A nanobody against a SirA-like protein

The target is a small SirA-like protein from Bacillota. The site runs across several of its β-strands, where nonpolar side chains lie among charged ones, and takes in neighbouring loops, one of them markedly acidic.

Target sequence: MVKKIDARGFSCPQPVLMSKKGLEESPNGIEVLVDNHAACQNIKRFMENAGYEVYIKEIDDEFIIGCGK

Starting nanobody sequence: EVQLVESGGGLVQPGGSLRLSCAASGFTGIILREYWVRQAPGKGLEWVSEIRGPRNRTKYPDSVKGRFTISRDNAKNTLYLQMNSLRPEDTAVYYCAKLERLSFDYLVDYRGQGTLVTVSS

In silico complex, binder last:
């Protein structure tokens, strides 16, 4: 079970900062929910740079970005 | 077990107000959508309000915009619908609903039993 973070409605850089804190608390992986493409791409980049495999699901106008090792 | 229980419906005169409540329990996943729908006699379901995310982003159709307000109290796990300036056409059974994500590809849409609102002279 991975930590799940709801970051919808937050402006940059908050969704990435929330993701970073989440990974510190759950190094095995996290899932983050955002409501815009830019936040999704920024979190994806952060996760890839941190060495994780990333998966993304789009649900209507929202995105779930998850990672694991 | 997931439960959604609506309350607060009743008989009210045109121009009046009612506040509906929806008590929720049993949810374990991320809640993607929280919303109210209504069903007037002999009609299909009509969406009337939605609230999303930790920043409480709301949406309303033109038919109720400015008259209805969705809100929630996370400490009480309760969703509300404030209905002002009620009209006879607002008469319906009102349901609260939530879309829950249980796993990556598993979404479940839950709806309560409903509460009847009658707007009549």
């Amino acid at each position: 079970m991975v930590k799940k973070i709801d970051a919808r409605g937050f402006s940059c850089p908050q969704p990435v900062l929330m993701s970073k804190k989440g990974l510190e608390e759950s190094p095995n992986g996290i899932e983050v929910l955002v409501d815009n493409h830019a936040a999704c791409q920024n979190i994806k980049r952060f996760m890839e740079n941190a060495g994780y495999e990333v998966y993304i699901k789009e649900i209507d106008d929202e995105f779930i970005i998850g990672c694991g090792k | 077990e997931v439960q959604l229980v609506e309350s607060g419906g009743g008989l009210v005169q045109p121009g009046g107000s009612l506040r509906l409540s929806c008590a929720a329990s049993g949810f374990t996943g991320i809640i993607l959508r929280e919303y109210w729908v209504r069903q007037a006699p002999g009609k299909g379901l009509e969406w009337v309000s939605e609230i999303r995310g930790p920043r409480n982003r709301t949406k309303y159709p033109d038919s109720v915009k400015g008259r209805f307000t969705i809100s929630r109290d996370n400490a009480k796990n309760t969703l509300y619908l404030q209905m002002n300036s009620l009209r006879p056409e607002d008469t319906a059974v009102y349901y609260c609903a939530k879309l829950e994500r249980l796993s990556f590809d598993y979404l479940v849409d839950y709806r309560g039993q409903g509460t009847l609102v009658t707007v009549s002279s």

All structures here are computer models, and the effects on binding are predicted from them rather than measured. Residues are numbered sequentially along each chain, without an antibody numbering scheme.

At the start, the nanobody's first binding loop, CDR1, lies against target Lys4, Arg8 and Leu33. CDR2 covers the target loop around Arg8 and offers arginines to target Asp35, Asp61 and Glu62. CDR3 crosses the strands, meeting target Glu31, Tyr55 through Lys57, Ile59 and Ile64. Each round makes substitutions in the best design so far, called the reference, and is judged against it.

1. Binder Arg55 to Gly in CDR2 is paired with Arg101 to Trp in CDR3. Arg55 rests on target Gly9 and Phe10, while Arg101 forms a salt bridge with target Glu31 and touches Ile64. Predicted affinity is far higher, and both substitutions enter the reference. Gly55 has no lasting contact, but Trp101 spreads over target Lys4, Glu31, Val32, Leu33 and Ile64 and hydrogen-bonds to Glu31. The indole probably suits this patch by covering nonpolar surface while still donating a hydrogen bond, though the two changes are not separated.

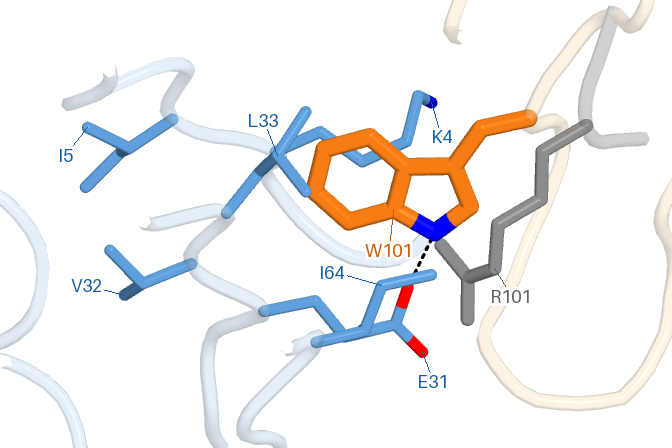
Arg101 to Trp near target Lys4, Glu31, Leu33 and Ile64, with the old side chain gray, the new one orange and target residues blue. In every panel, a dashed line is a polar contact in that particular model; the discussion ignores those that don't recur across predictions.

2. In CDR1, the substitutions are Ile30 to Leu and Leu32 to Gly. Ile30 lies against target Lys4 and Asp6; Leu32 touches target Leu33 and makes a backbone hydrogen bond to Arg8. The variant ranks far lower. Its placement on the target is too uncertain for contacts to be read. Glycine may remove packing and loosen the loop, but either change could contribute.

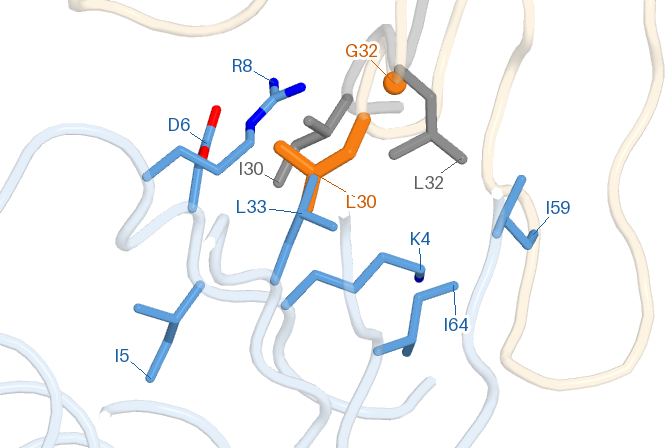
Ile30 to Leu and Leu32 to Gly, with target Lys4, Asp6, Arg8 and Leu33.

3. Binder Ile30 to Leu now accompanies Pro54 to Ala in CDR2. The isoleucine contacts target Lys4 and Asp6, and the proline leans on target Arg8. The pair is predicted to weaken binding. Leu30 keeps only Lys4, and Ala54 has no stable partner, so lost packing at either position may be responsible.

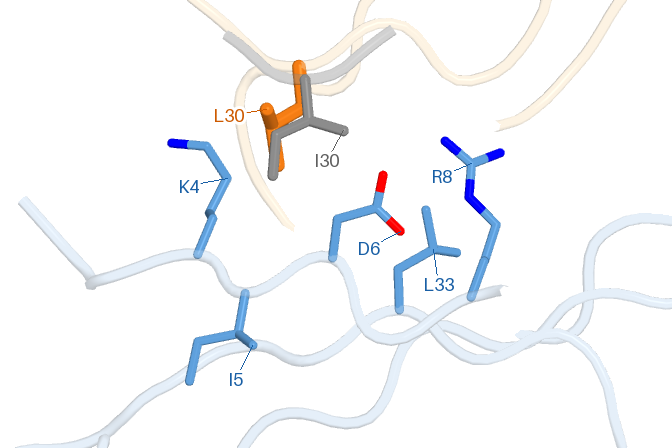
Ile30 to Leu beside target Lys4 and Asp6.

4. CDR3 receives Trp101 to Arg and Phe104 to Tyr. Trp101 covers the target patch around Leu33. Phe104 sits against target Tyr55, Ile56, Lys57 and Ile64, with backbone hydrogen bonds to Glu31 and Lys57. The combination is predicted to be severely damaging. No reliable binding arrangement emerges, perhaps because both aromatic contacts with the strands are disturbed at once.

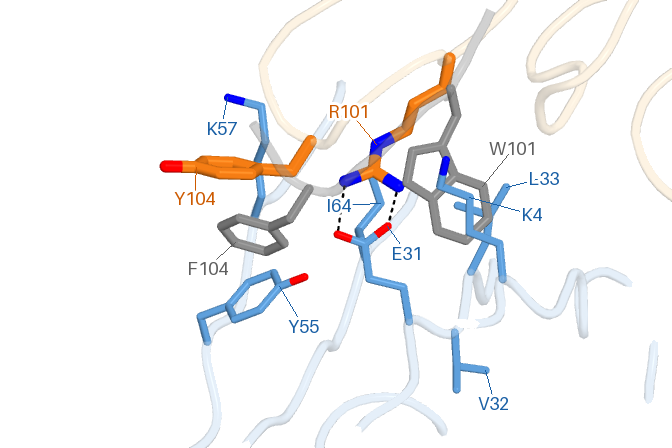
Trp101 to Arg and Phe104 to Tyr, with target Glu31, Leu33, Tyr55 and Ile64.

5. Binder Phe104 to Tyr is made alone, adding a hydroxyl to the ring that meets target Tyr55 through Lys57 and Ile64. Predicted affinity is lower. Tyr104 retains Glu31, Tyr55 and Ile64 but loses Ile56 and Lys57, suggesting that the hydroxyl displaces the ring. The steeper fall in round 4 implies that tryptophan is preferable to arginine at binder position 101.

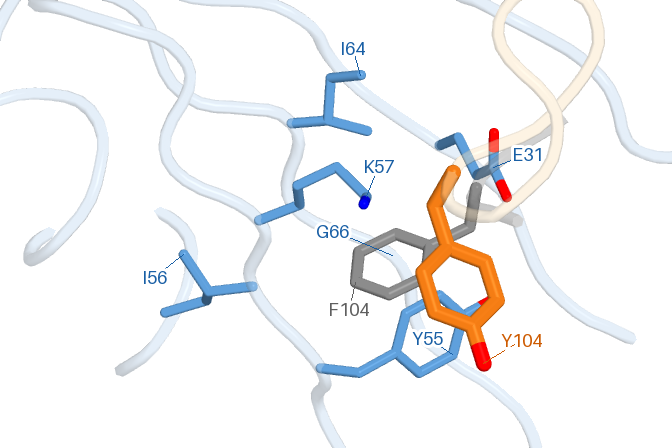
Phe104 to Tyr among target Tyr55, Ile56, Lys57 and Ile64.

6. Gly53 to Asp places an acid in CDR2, where the glycine only grazes target Arg8. The substitution is predicted to be tolerated, without gain, and the reference stands. Asp53 merely brushes target Arg8 and Glu62. Added packing elsewhere may offset the loss of salt bridges from binder Arg52 and Arg57 and of the backbone bond from binder Leu32.

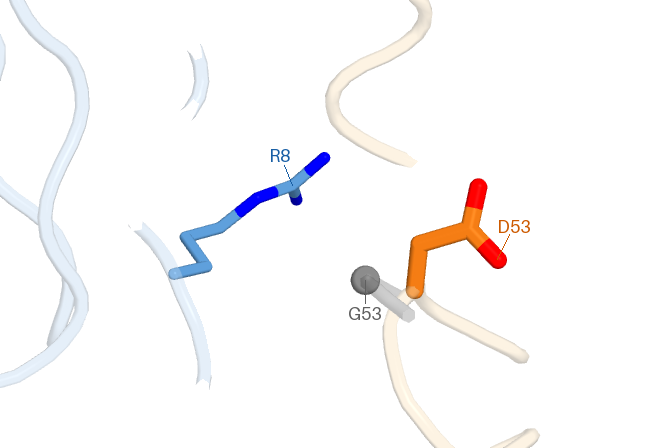
Gly53 to Asp next to target Arg8.

7. Leu102 to Lys and Phe104 to Gln make CDR3 more polar. Leu102 has a backbone hydrogen bond to target Lys4, and Phe104 occupies the surface by target Tyr55 and Ile64. The modelled interface deteriorates sharply. Lys102 preserves the backbone bond, whereas Gln104 scarcely reaches target Glu31 and Tyr55. Loss of the ring is a plausible cause, although the lysine may also cost something.

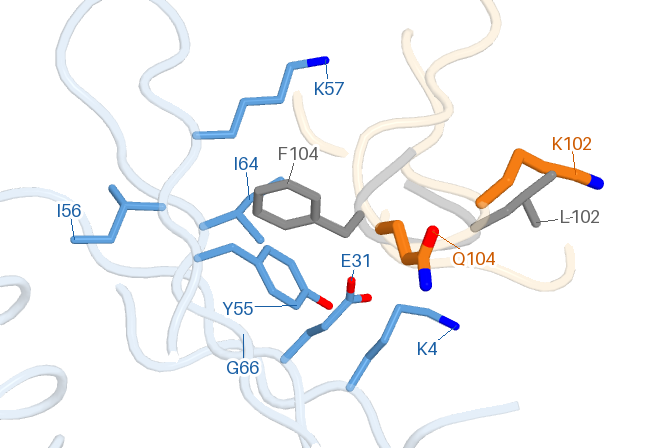
Phe104 to Gln and Leu102 to Lys, with target Lys4, Glu31 and Tyr55.

8. Binder Leu102 to Gly removes the side chain from a residue that engages target Lys4 through its backbone. The design ranks far below the reference. That hydrogen bond survives, so the contacts do not explain the result. One possibility is that glycine makes the stretch between binder Trp101 and Phe104 too flexible.

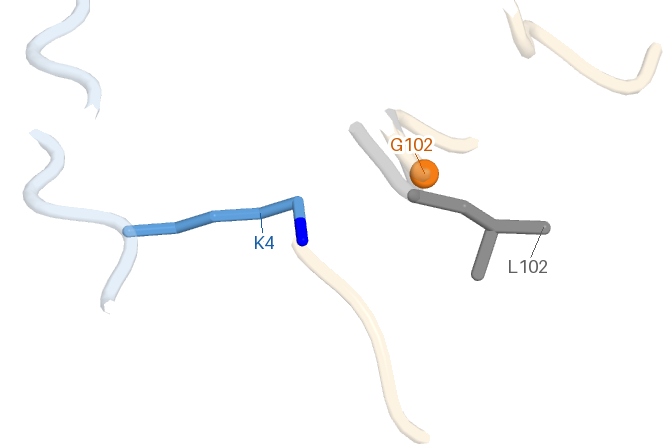
Leu102 to Gly beside target Lys4.

9. Arg33 to Lys in CDR1 comes with Leu102 to Ile in CDR3. Arg33 pairs with target Asp60, and Leu102 makes its backbone bond to target Lys4. Together they are predicted to strengthen binding, and both are carried forward. Each new residue keeps the old interaction. Binder Lys59 takes over from Arg52 as a salt-bridge partner of target Asp61, and Arg52 settles against target Asp60. The gain could reflect this rearrangement or a loop stiffened by β-branched isoleucine.

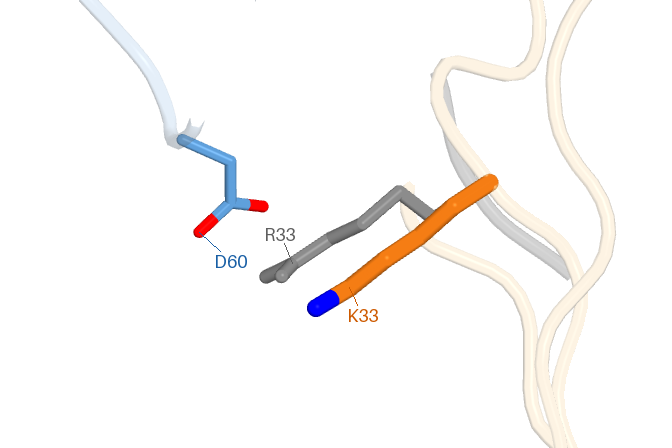
Arg33 to Lys facing target Asp60.

10. Asp109 to Val alters a CDR3 residue with no persistent target contact. Predicted affinity is essentially unchanged, and the substitution is not kept. Valine also stays clear of the target, which probably explains why the lost charge matters little.

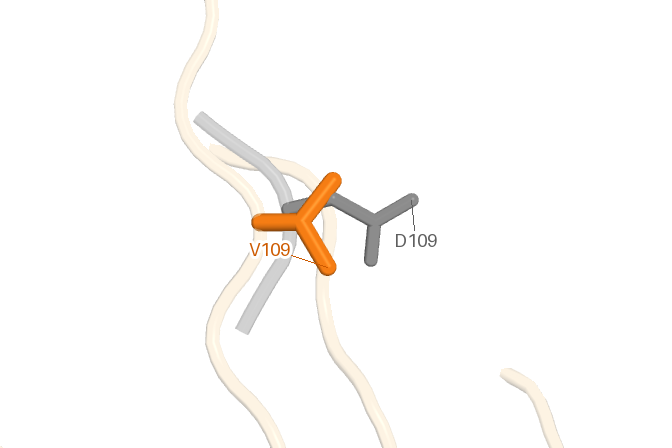
Asp109 to Val, with no target residue near enough to draw.

11. Binder Gly53 to Gln puts a neutral polar side chain where glycine lightly touches target Arg8. The variant ranks level with the reference and is not adopted. Gln53 gains a backbone hydrogen bond to Arg8, but binder Arg57 now lies near that same positive residue, and binder Arg52 loses its packing against target Glu62. These effects may cancel.

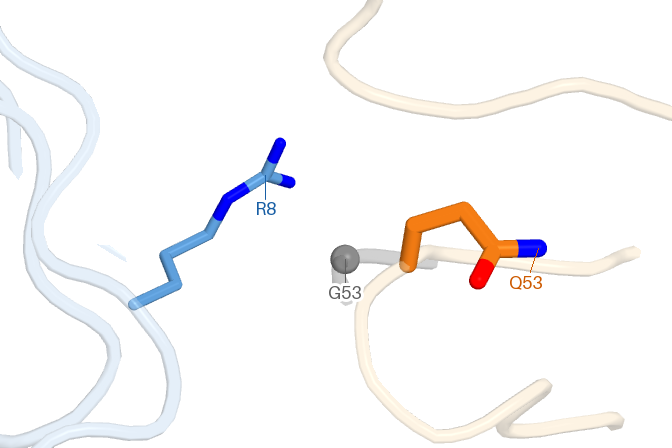
Gln in place of binder Gly53, near target Arg8.

12. Trp101 to His and Phe104 to Trp resize two CDR3 rings. Trp101 spans target Lys4, Glu31 through Leu33 and Ile64, and Phe104 lies along target Tyr55 through Lys57. Predicted affinity is much lower. His101 still hydrogen-bonds to Glu31 but gives up Val32 and Leu33, while Trp104 keeps the phenylalanine's contacts. The bridge from binder Lys59 to target Asp61 also disappears. Reduced coverage at 101 is a likely factor, though extra bulk at 104 cannot be excluded.

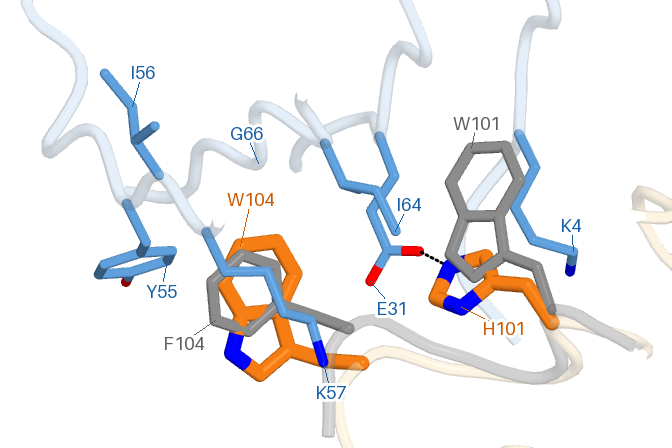
Trp101 to His and Phe104 to Trp, with target Lys4, Glu31, Tyr55 and Ile64.

13. Binder Ile30 to Phe is combined with Ile102 to Leu. Ile30 touches target Lys4 and Asp6, and the backbone of Ile102 bonds to Lys4. The pair is predicted to weaken binding greatly. These contacts all persist, and binder Arg52 regains its bridge to target Asp61, leaving the drop unexplained. Both changes remove a β-branched residue, which might affect loop shape.

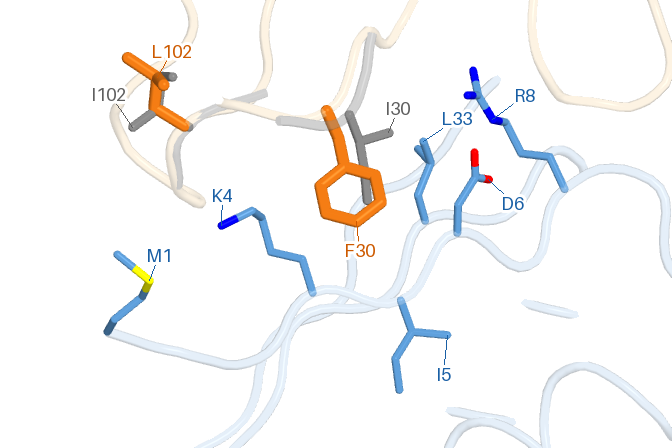
Ile30 to Phe and Ile102 to Leu around target Lys4 and Asp6.

14. This round brings Ile31 to Tyr in CDR1 and Ser103 to Gly in CDR3. Ile31 makes a backbone hydrogen bond to target Arg8, and Ser103 just skims target Glu31. The changes are predicted to be tolerated but bring no advantage, so neither is retained. Both contacts remain, although binder Lys33 loses its bridge to target Asp60. Neither original side chain appears central to recognition.

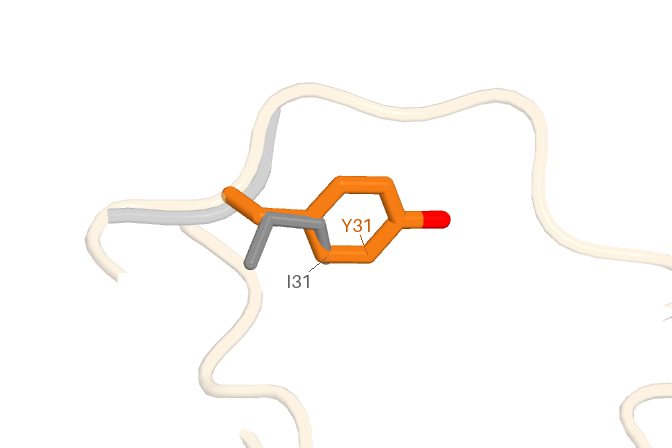
Ile31 to Tyr, with no target residue within drawing distance.

15. Lys59 to Thr in CDR2 joins Phe104 to Arg in CDR3. Lys59 pairs with target Asp61, while Phe104 contacts target Tyr55 through Lys57 and Ile64. The modelled interface deteriorates badly. Thr59 has no regular partner, and Arg104 keeps only Tyr55 and the backbone bond to target Glu31. Binder Trp101 also loses some of its contacts. Arginine probably fits poorly beside target Lys57, but the missing salt bridge may share the blame.

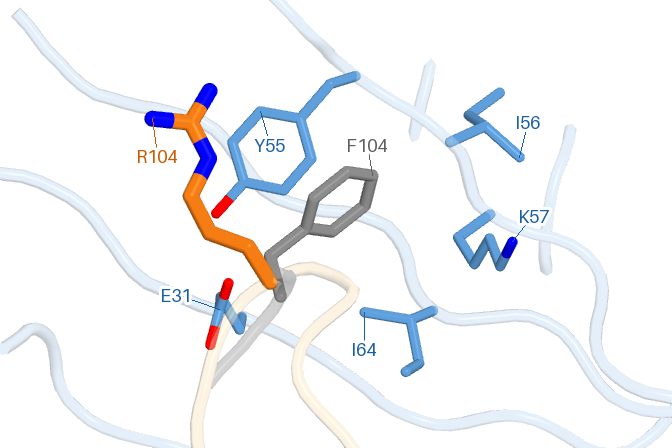
Phe104 to Arg near target Glu31, Tyr55 and Lys57.

16. Binder Ile30 to Phe is paired with Thr58 to Lys in CDR2. Ile30 rests on target Lys4 and Asp6; Thr58 has no consistent contact. The design ranks lower. Phe30 meets the same partners and Lys58 finds none, so the contacts offer no clear cause. Taken with round 13, the result hints that a bulky ring suits position 30 less well than isoleucine.

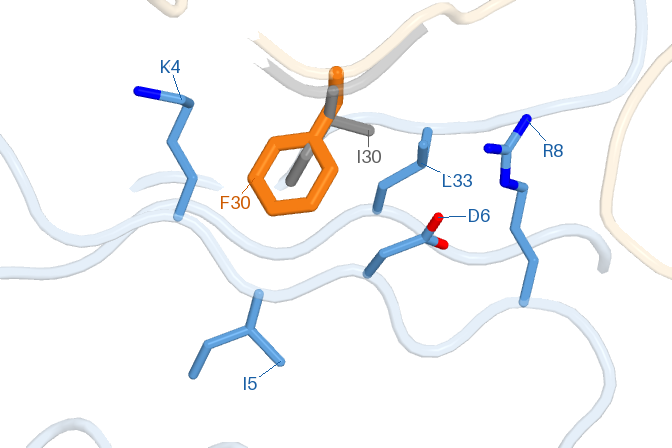
Ile30 to Phe alongside target Lys4, Asp6 and Leu33.

17. The binder takes Pro54 to Gln and Phe104 to Glu. Pro54 lies against target Arg8, and Phe104 covers the strands around target Tyr55 and Ile64. The pair is predicted to be highly damaging. Gln54 only grazes target Asp6. Glu104 keeps the backbone bonds and Tyr55, but sheds the other packing and sits close to target Glu31. Charge repulsion and lost nonpolar contact probably both contribute.

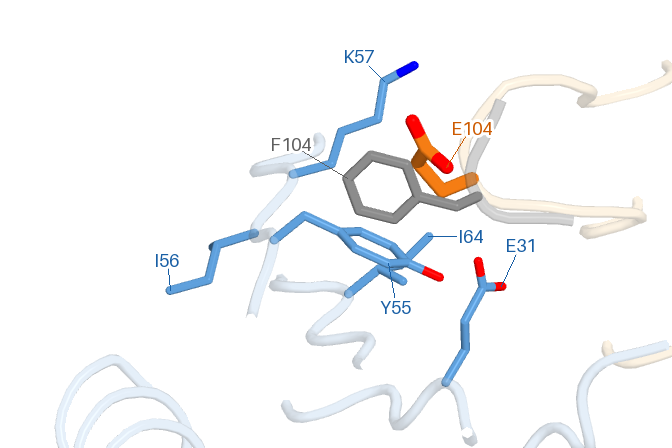
Phe104 to Glu with target Glu31, Tyr55, Lys57 and Ile64.

18. Leu32 to Lys puts a charge in CDR1, where the leucine now touches target Leu33 and Ile59 and bonds through its backbone to Arg8. Predicted affinity stays about the same, and leucine remains in the reference. Lys32 preserves those contacts, adding a salt bridge to target Glu62 and a hydrogen bond to the backbone of Ile59. Its long hydrocarbon stem seems to stand in for leucine. The cost of desolvating its charge, and a lost bridge from binder Arg52 to target Asp60, may absorb any gain.

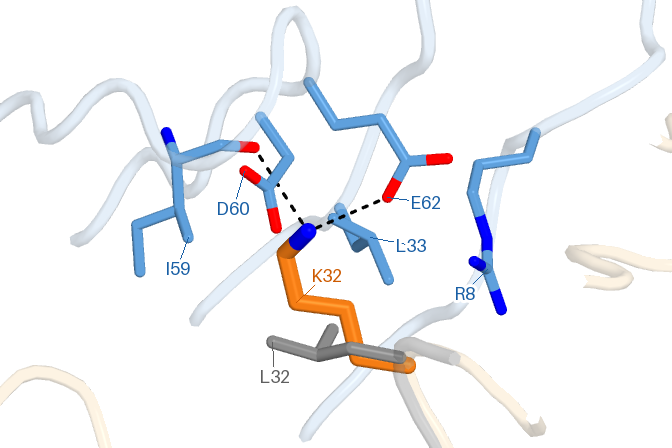
Leu32 to Lys among target Leu33, Ile59 and Glu62.

19. Leu107 to Tyr changes a CDR3 residue that rests on target Ile59. The substitution is predicted to be advantageous and joins the reference. Tyr107 reaches target Ile64 as well as Ile59. This broader nonpolar coverage apparently outweighs losses elsewhere, including the bridge from binder Lys33 to target Asp60 and the hydrogen bond from binder Trp101 to target Glu31.

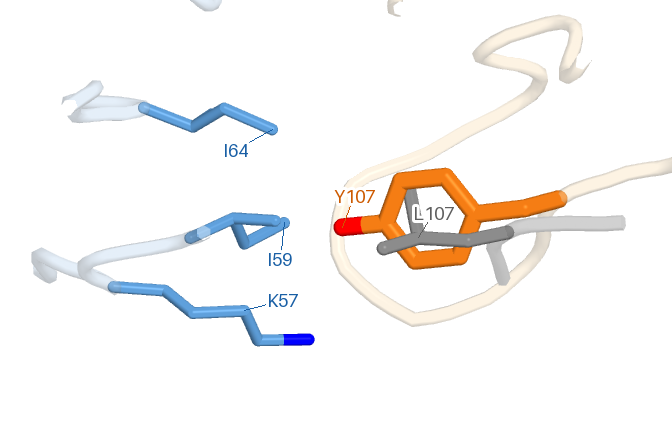
Leu107 to Tyr beside target Lys57, Ile59 and Ile64.

The best design overall comes from round 19 and carries Arg33 to Lys, Arg55 to Gly, Arg101 to Trp, Leu102 to Ile and Leu107 to Tyr. It ranks far higher than the starting nanobody, and its interface is predicted with confidence.

Final sequence: EVQLVESGGGLVQPGGSLRLSCAASGFTGIILKEYWVRQAPGKGLEWVSEIRGPGNRTKYPDSVKGRFTISRDNAKNTLYLQMNSLRPEDTAVYYCAKLEWISFDYYVDYRGQGTLVTVSS

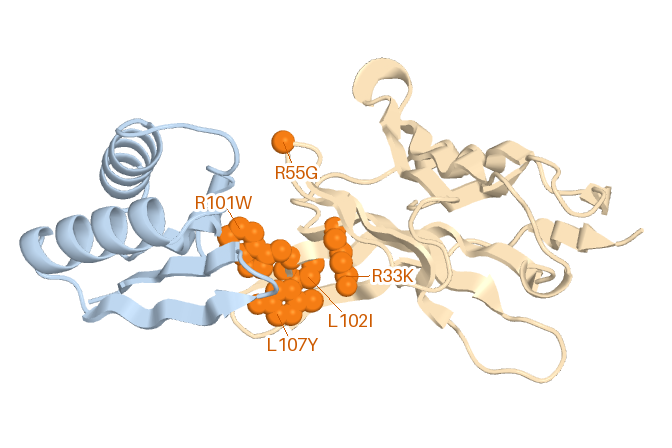
The final complex, with the target pale blue, the binder pale orange and side chains that differ from the start as orange spheres.

The predictions favor a binder that lays aromatic CDR3 side chains across the target's strands. Trp101 covers target Lys4 and Glu31 through Leu33, Phe104 covers Tyr55 through Lys57, and Tyr107 covers Ile59, with each also touching target Ile64. Binder position 104 does best with phenylalanine: even tyrosine ranks lower, and every paired substitution there ranks far lower. Position 102 does best with an aliphatic side chain, possibly a β-branched one, although its visible interaction is through the backbone.

Around this core, the favored designs keep binder Ile30 against target Lys4 and Asp6, a long side chain at 32 against target Leu33, and Pro54 against target Arg8, though the evidence for 30 and 54 comes only from paired changes. Binder Arg52, Arg57 and Lys59 complement the target's acidic Asp60 through Glu62, and binder Asp105 pairs with target Lys57. An additional salt bridge, however, need not raise predicted affinity. Binder positions 31, 53, 103 and 109 accept the substitutions tried. The models argue against glycine at 102, polar or charged replacements at 104, and giving up the broad ring at 101.